The binder covered a patch of strands and loops on an AraC effector-binding domain-containing protein from Bacillaceae. This surface offered a strand with backbone available for pairing, beside a mix of hydrophobic and polar side chains.

The target sequence, possibly one domain of the protein: MEINVASLEDKLLVGIGWTGPYGRGSEIPRLFTKFQQMIPSIHHINGDECIYAPFHDRATDFTYYCTVEVDRVEKLPPGLVELSLPAGEYAHALYEGLSTEVEQAYFAIFNWIKENGFEKDYSRLSVEKYLSQDREINETEDRRKLELFVPIKQK

The starting minibinder, 64 residues long: GIDIHEVLKEFKKEFKEKFGANVVVPRFYDEEKGKYNLVLHYAPEVSPKKVAEFLEEVDEKYLN

The predicted pose of the binder on its target:
């Protein structure tokens, strides 16, 4: 897995969120399935076919969002959230492999961050980017394909 | 009227001035209450108690 510095531009995101304890990873596929059903109700979707999944890790739990990028929000449909993802730099990798080994990929990224003179920026969200809104293209039960973005700052 | 995006931009600026760190502020519309609710994501070194105090000050300033 090759790790590099990548930038994301400012993004306006609309989607749904979930908060729960670590070890409840089976809830993320269900969140995706629910979100796919809601996408038709979202207006002004950017031409990008990607799903952006920002998340916030805390000591005992995490919040995970499934979103699409939009050009603007006029009226937010019930049940949806809007968030702005600020422009910034990330440690980036394309992950393609077993679903159970994504955590090991993050450990590799965290080590790379330290080794290259950066720190994780805890004031920003990490982002998982899926290349298609069609979940079956992005993953099977055993395997996932996605881009991993961990926010960084200089030491 | 009031532009929510301008209000959030000012809020994020004040948060950064107060705490020295950024904040990510998702929002959603609560149809039953007829208003937006906010979620705040901030770094672990920021005190939740001080954030609560800050929110009370902001509510008084912007909800007159």
């Amino acid at each position: 897995m090759e790790i590099n510095v990548a930038s994301l531009e400012d993004k306006l995101l609309v989607g749904i969120g979930w908060t729960g304890p670590y070890g409840r990873g089976s809830e993320i596929p269900r969140l995706f399935t629910k979100f796919q059903q809601m996408i038709p109700s979202i207006h002004h979707i950017n031409g990008d076919e990607c799903i952006y999944a920002p998340f916030h890790d805390r000591a005992t739990d995490f919040t995970y969002y499934c979103t699409v990028e939009v050009d603007r929000v006029e009226k937010l449909p019930p049940g949806l959230v809007e968030l702005s993802l600020p422009a910034g730099e990330y440690a980036h990798a394309l992950y393609e492999g077993l679903s159970t080994e994504v955590e090991q990929a993050y450990f590799a990224i965290f080590n790379w961050i330290k080794e290259n003179g950066f720190e994780k920026d805890y004031s920003r969200l990490s982002v998982e980017k899926y290349l298609s809104q069609d979940r079956e293209i992005n993953e099977t039960e055993d395997r996932r394909k996605l881009e991993l973005f961990v926010p960084i700052k200089q030491k | 009227g009031i532009d929510i995006h301008e209000v959030l931009k000012e809020f994020k600026k004040e948060f950064k001035e107060k705490f020295g760190a950024n904040v990510v502020v998702p929002r959603f519309y609560d149809e039953e209450k007829g208003k937006y609710n906010l979620v705040l994501h901030y770094a672990p070194e920021v005190s939740p108690k001080k954030v609560a105090e800050f929110l009370e000050e902001v509510d008084e300033k912007y909800l007159n």

The binder's first strand paired with target E82 through R27, while H41 on its second strand reached target H56 and Y65. All structures and binding effects here were computed rather than measured, and may be mistaken.

## Candidate 1: F28T

Carrying F28T, the binder was predicted to bind far better than the starting design. On the first strand, both phenylalanine and threonine rested against target V81. The contact alone did not explain the gain, though a smaller, more polar side chain may have fitted more comfortably. This candidate became the current lead.

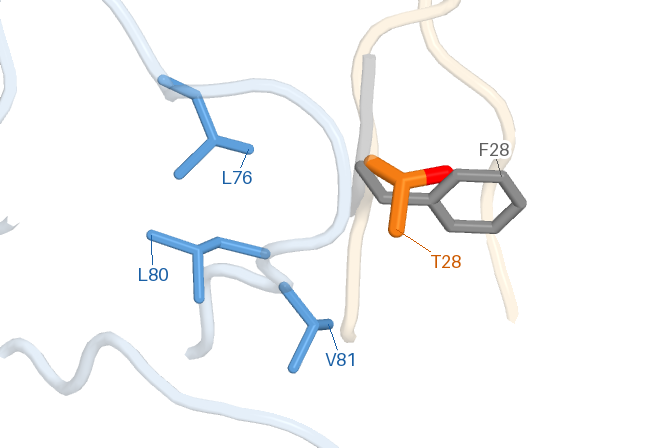
F28T beside target L76, L80 and V81, with the old side chain gray, the new one orange and target residues blue. Throughout, dashed lines are the polar contacts of just the one model drawn; the text counts only contacts that most of the models share.

## Candidate 2: N22W

The N22W variant's affinity was estimated to be far lower than the current lead's. The loop asparagine had grazed target S123 and R124; with tryptophan, the binder could not be placed reliably. The large ring perhaps crowded this polar spot, and N22 stayed.

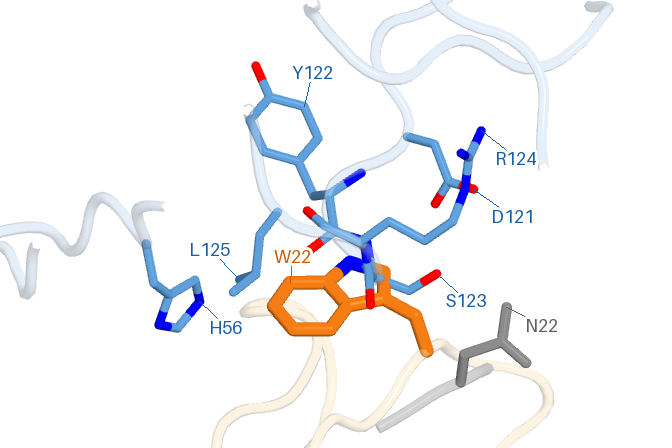
N22W, overlaid on the earlier design's pose, near target Y122, S123 and R124.

## Candidate 3: V25I and A43P

Following V25I and A43P, the binder was expected to hold the target much less tightly. Binder loop residue 25 had brushed target E82 and L83, and as isoleucine brushed only E82. Proline, like alanine, lay against target Y122 and S123. Its rigid ring may have strained its loop, but the two effects could not be separated. Neither edit was kept.

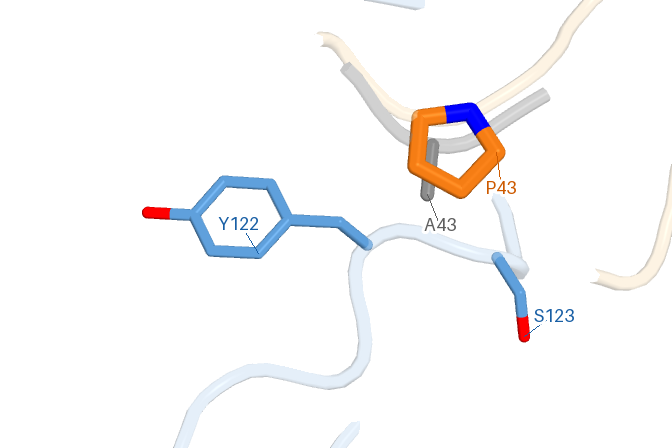
A43P with target Y122 and S123.

## Candidate 4: A21H and V51A

Together, A21H and V51A appeared beneficial to predicted binding. Binder loop residue 21 only skimmed target S123 before and after, while residue 51, in the second helix, had no lasting target contact in either form. The contacts explained little, and neither edit could be credited alone. Both entered the current lead.

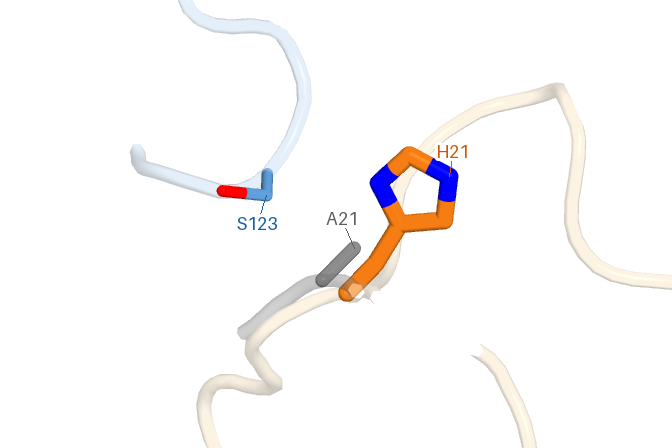
A21H near target S123.

## Candidate 5: A43Q

With A43Q, the binder was modelled as binding far worse than the current lead. Glutamine retained alanine's contacts with target Y122 and S123, suggesting that this loop position gained nothing to repay the cost of accommodating a longer, polar side chain. Alanine stayed.

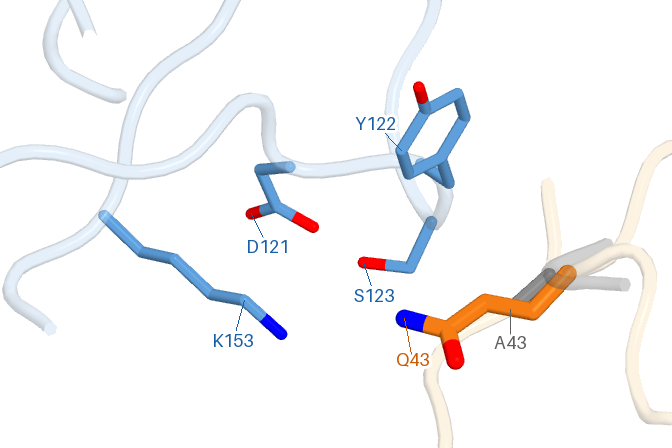
A43Q among target D121, Y122, S123 and K153.

## Candidate 6: A43K

The A43K variant's estimated affinity fell far below the current lead's. Lysine still met target Y122 and S123, and binder H21 settled against S123, but the new positive charge lay near target K153. Repulsion may have contributed, although neutral glutamine had also fared badly, pointing to size as a shared problem. The edit was dropped.

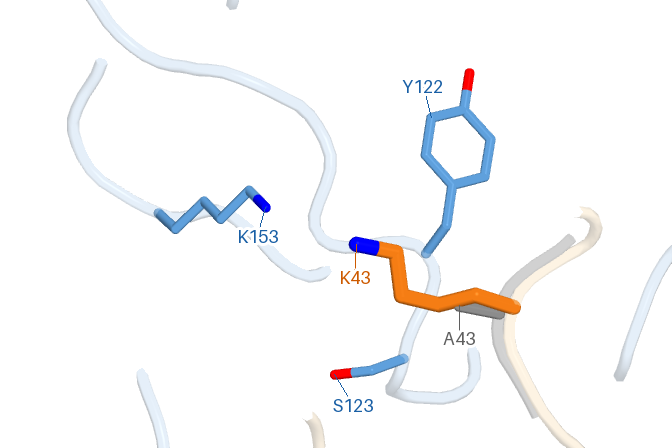
A43K beside target Y122, S123 and K153.

## Candidate 7: P26N and E31L

After P26N and E31L, much weaker binding was expected. In the binder's loops, P26 had nestled against target Y65 and L83, while E31 had lightly met K75 and P78. The variant had no dependable modelled position. Losing proline's nonpolar contact and rigidity was a plausible cause, though not an isolated one. Both edits were discarded.

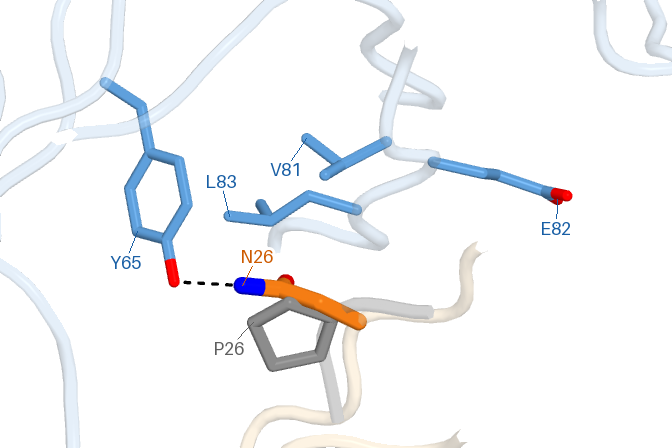
P26N near target Y65, V81, E82 and L83.

## Candidate 8: K12L and V24Y

The pair K12L and V24Y appeared strongly detrimental to computed binding. Binder K12, in the first helix, had grazed target S84, and loop residue V24 had leaned on target L125. Afterwards the binder's placement was uncertain. Tyrosine may have been too large for valine's site, but K12L could also have mattered. Neither was retained.

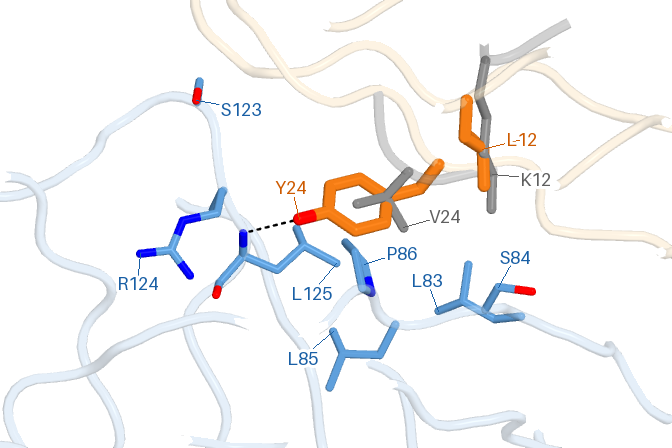
V24Y and K12L with target residues including S84 and L125.

## Candidate 9: F11V

Carrying F11V, the binder was predicted to bind better than the current lead. Neither side chain at this first-helix position steadily touched the target. Elsewhere, binder R27 gained a hydrogen bond to the backbone of target E82, and binder E31 came to rest on target P78. The smaller residue may have let the binder settle differently. F11V joined the current lead.

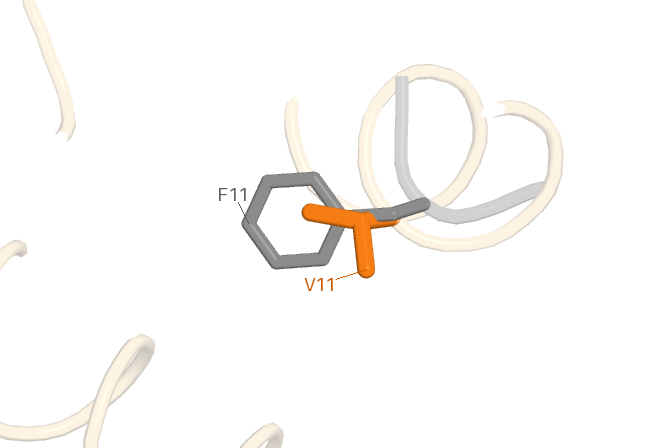
F11V, with no target residue near enough to draw.

## Candidate 10: R27K

The R27K variant's affinity was estimated to be lower than the current lead's. Lysine preserved the strand pairing, packing and salt bridge with target E82. It lost arginine's additional hydrogen bond to the E82 backbone, along with the hydrogen bond to target S84 and contact with L83. Charge alone apparently could not replace arginine's broad guanidinium group, and R27 stayed.

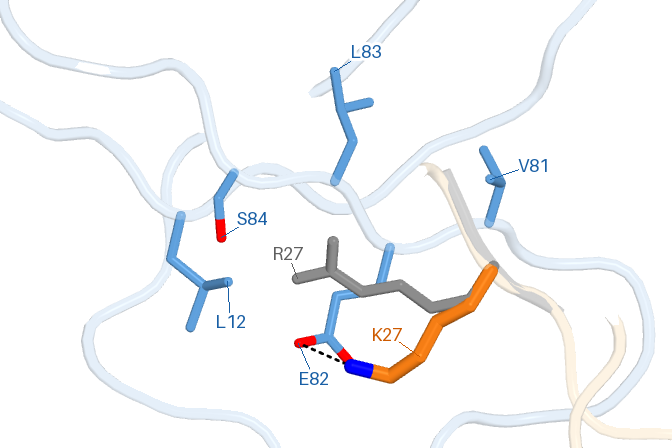
R27K alongside target E82, L83 and S84.

## Candidate 11: T28I and Y29V

Following T28I and Y29V, the binder was expected to bind far less tightly. On its first strand, T28 had sat against target V81 and Y29 had skimmed target L76. No trustworthy arrangement emerged for the variant. Losing either threonine's hydroxyl or tyrosine's ring could have mattered, and both edits were set aside.

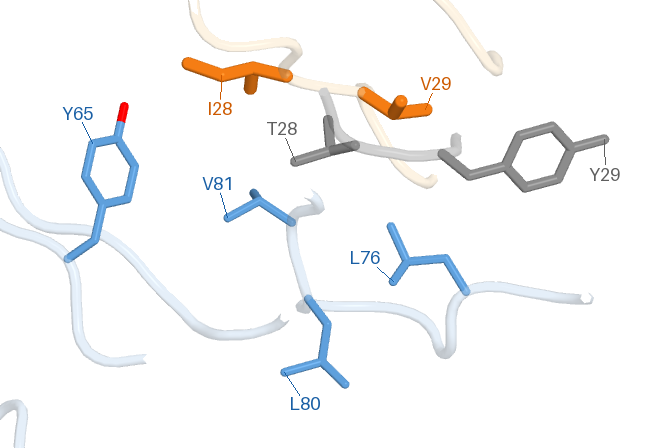
T28I and Y29V near target Y65, L76, L80 and V81.

## Candidate 12: N22Y

N22Y appeared detrimental to predicted binding. Where asparagine had brushed target S123, tyrosine lay against target P86. Meanwhile binder R27 lost its extra hydrogen bond to the target E82 backbone, and binder E31 lost its packing with target P78. As with tryptophan, a bulky ring in this loop may have displaced the binder. N22 was retained.

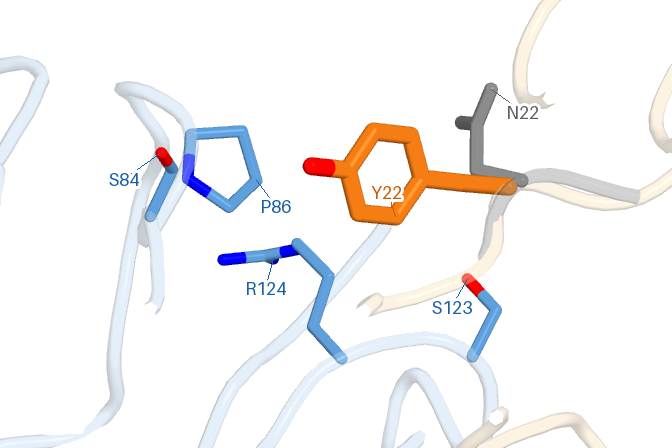
N22Y among target S84, P86, S123 and R124.

## Candidate 13: Y29V and H41D

With Y29V and H41D, the binder was modelled as binding far worse than the current lead. Binder H41 had hydrogen-bonded to target H56 and Y65 and fitted against both, as well as T63 and L125; binder Y29 had merely grazed target L76. The variant could not be confidently positioned. A short, charged aspartate probably suited histidine's site poorly, but Y29V had now featured in two large losses and could not be cleared. Neither edit was kept.

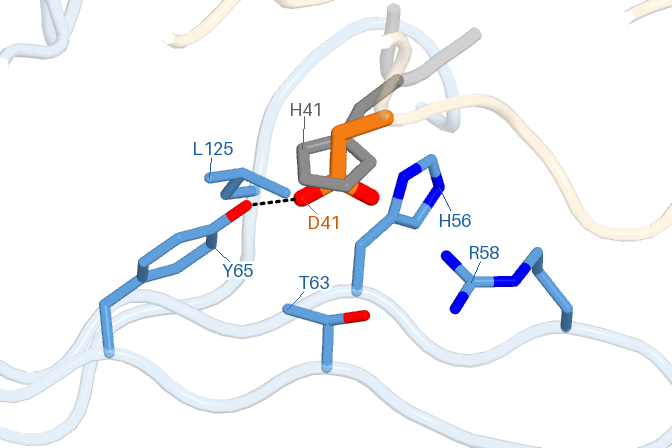
H41D with target H56, T63, Y65 and L125.

## Candidate 14: T28M

The T28M variant's estimated affinity was below the current lead's. Methionine contacted target V81 just as threonine had. Taken with phenylalanine's showing, this suggested that the strand position preferred a small, polar residue to a larger hydrophobic one. Threonine stayed.

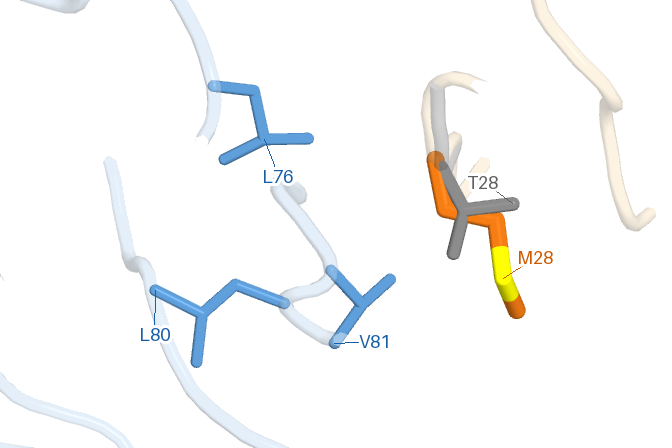
T28M beside target L76, L80 and V81.

## Candidate 15: R27Y

After R27Y, the binder was expected to bind about as tightly as the current lead. Tyrosine kept the strand pairing and packing with target E82, hydrogen-bonded to it and reached target L76. These contacts perhaps offset the lost salt bridge and the lost contacts with target L83 and S84. The current lead kept arginine.

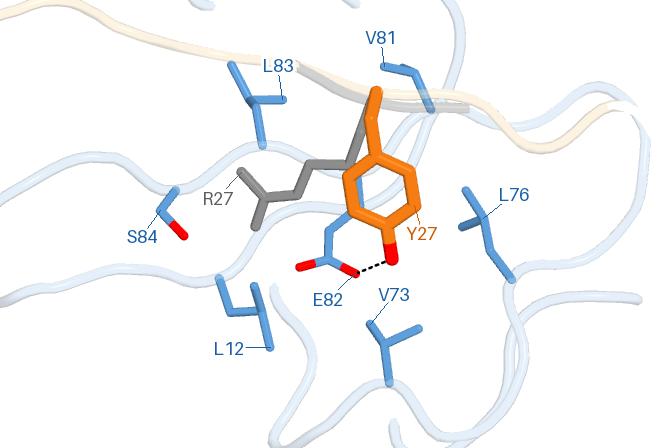
R27Y near target L76, E82, L83 and S84.

## Candidate 16: K13R

K13R appeared inconsequential for predicted binding. The edit preserved a positive charge on the first helix, where neither residue made sustained contact with the target. It was not carried forward.

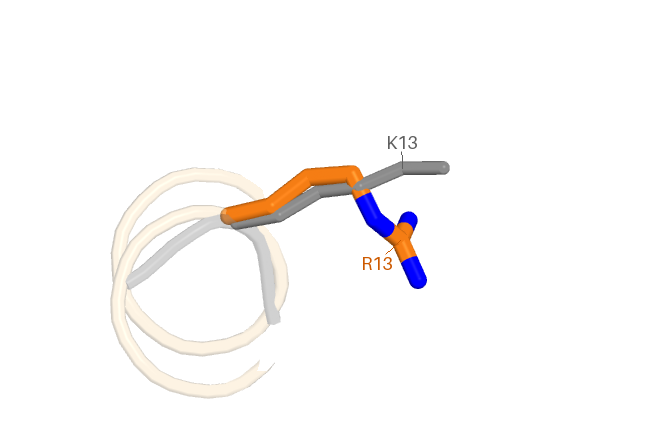
K13R, with no target residue close enough to show.

## The resulting design

The best design overall was candidate 9, combining F11V, A21H, F28T and V51A, and it was predicted to bind far better than the start.

Its sequence: GIDIHEVLKEVKKEFKEKFGHNVVVPRTYDEEKGKYNLVLHYAPEVSPKKAAEFLEEVDEKYLN

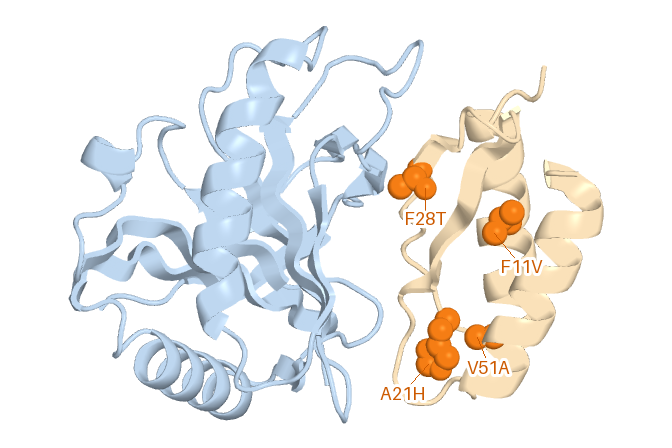
The whole final complex, with the target pale blue, the binder pale orange and side chains that differ from the start as orange spheres.

In this confidently modelled interface, binder R27 paired with target E82, which also formed a hydrogen bond with binder H5, while binder H41 hydrogen-bonded to target H56 and Y65. Compact binder residues supplied the surrounding packing: V24 on target L125, P26 on Y65 and L83, and A43 and P44 on Y122.

On the binder, the predictions favored arginine or tyrosine over lysine at 27, small polar threonine at 28, alanine at 43 and, away from the interface, valine over phenylalanine at 11. They also supported keeping V24, P26, Y29 and H41 and adopting A21H with V51A, although that evidence came only from paired edits. They disfavored bulky aromatics at 22, larger hydrophobic residues at 28 and long side chains at 43, whether neutral or positively charged.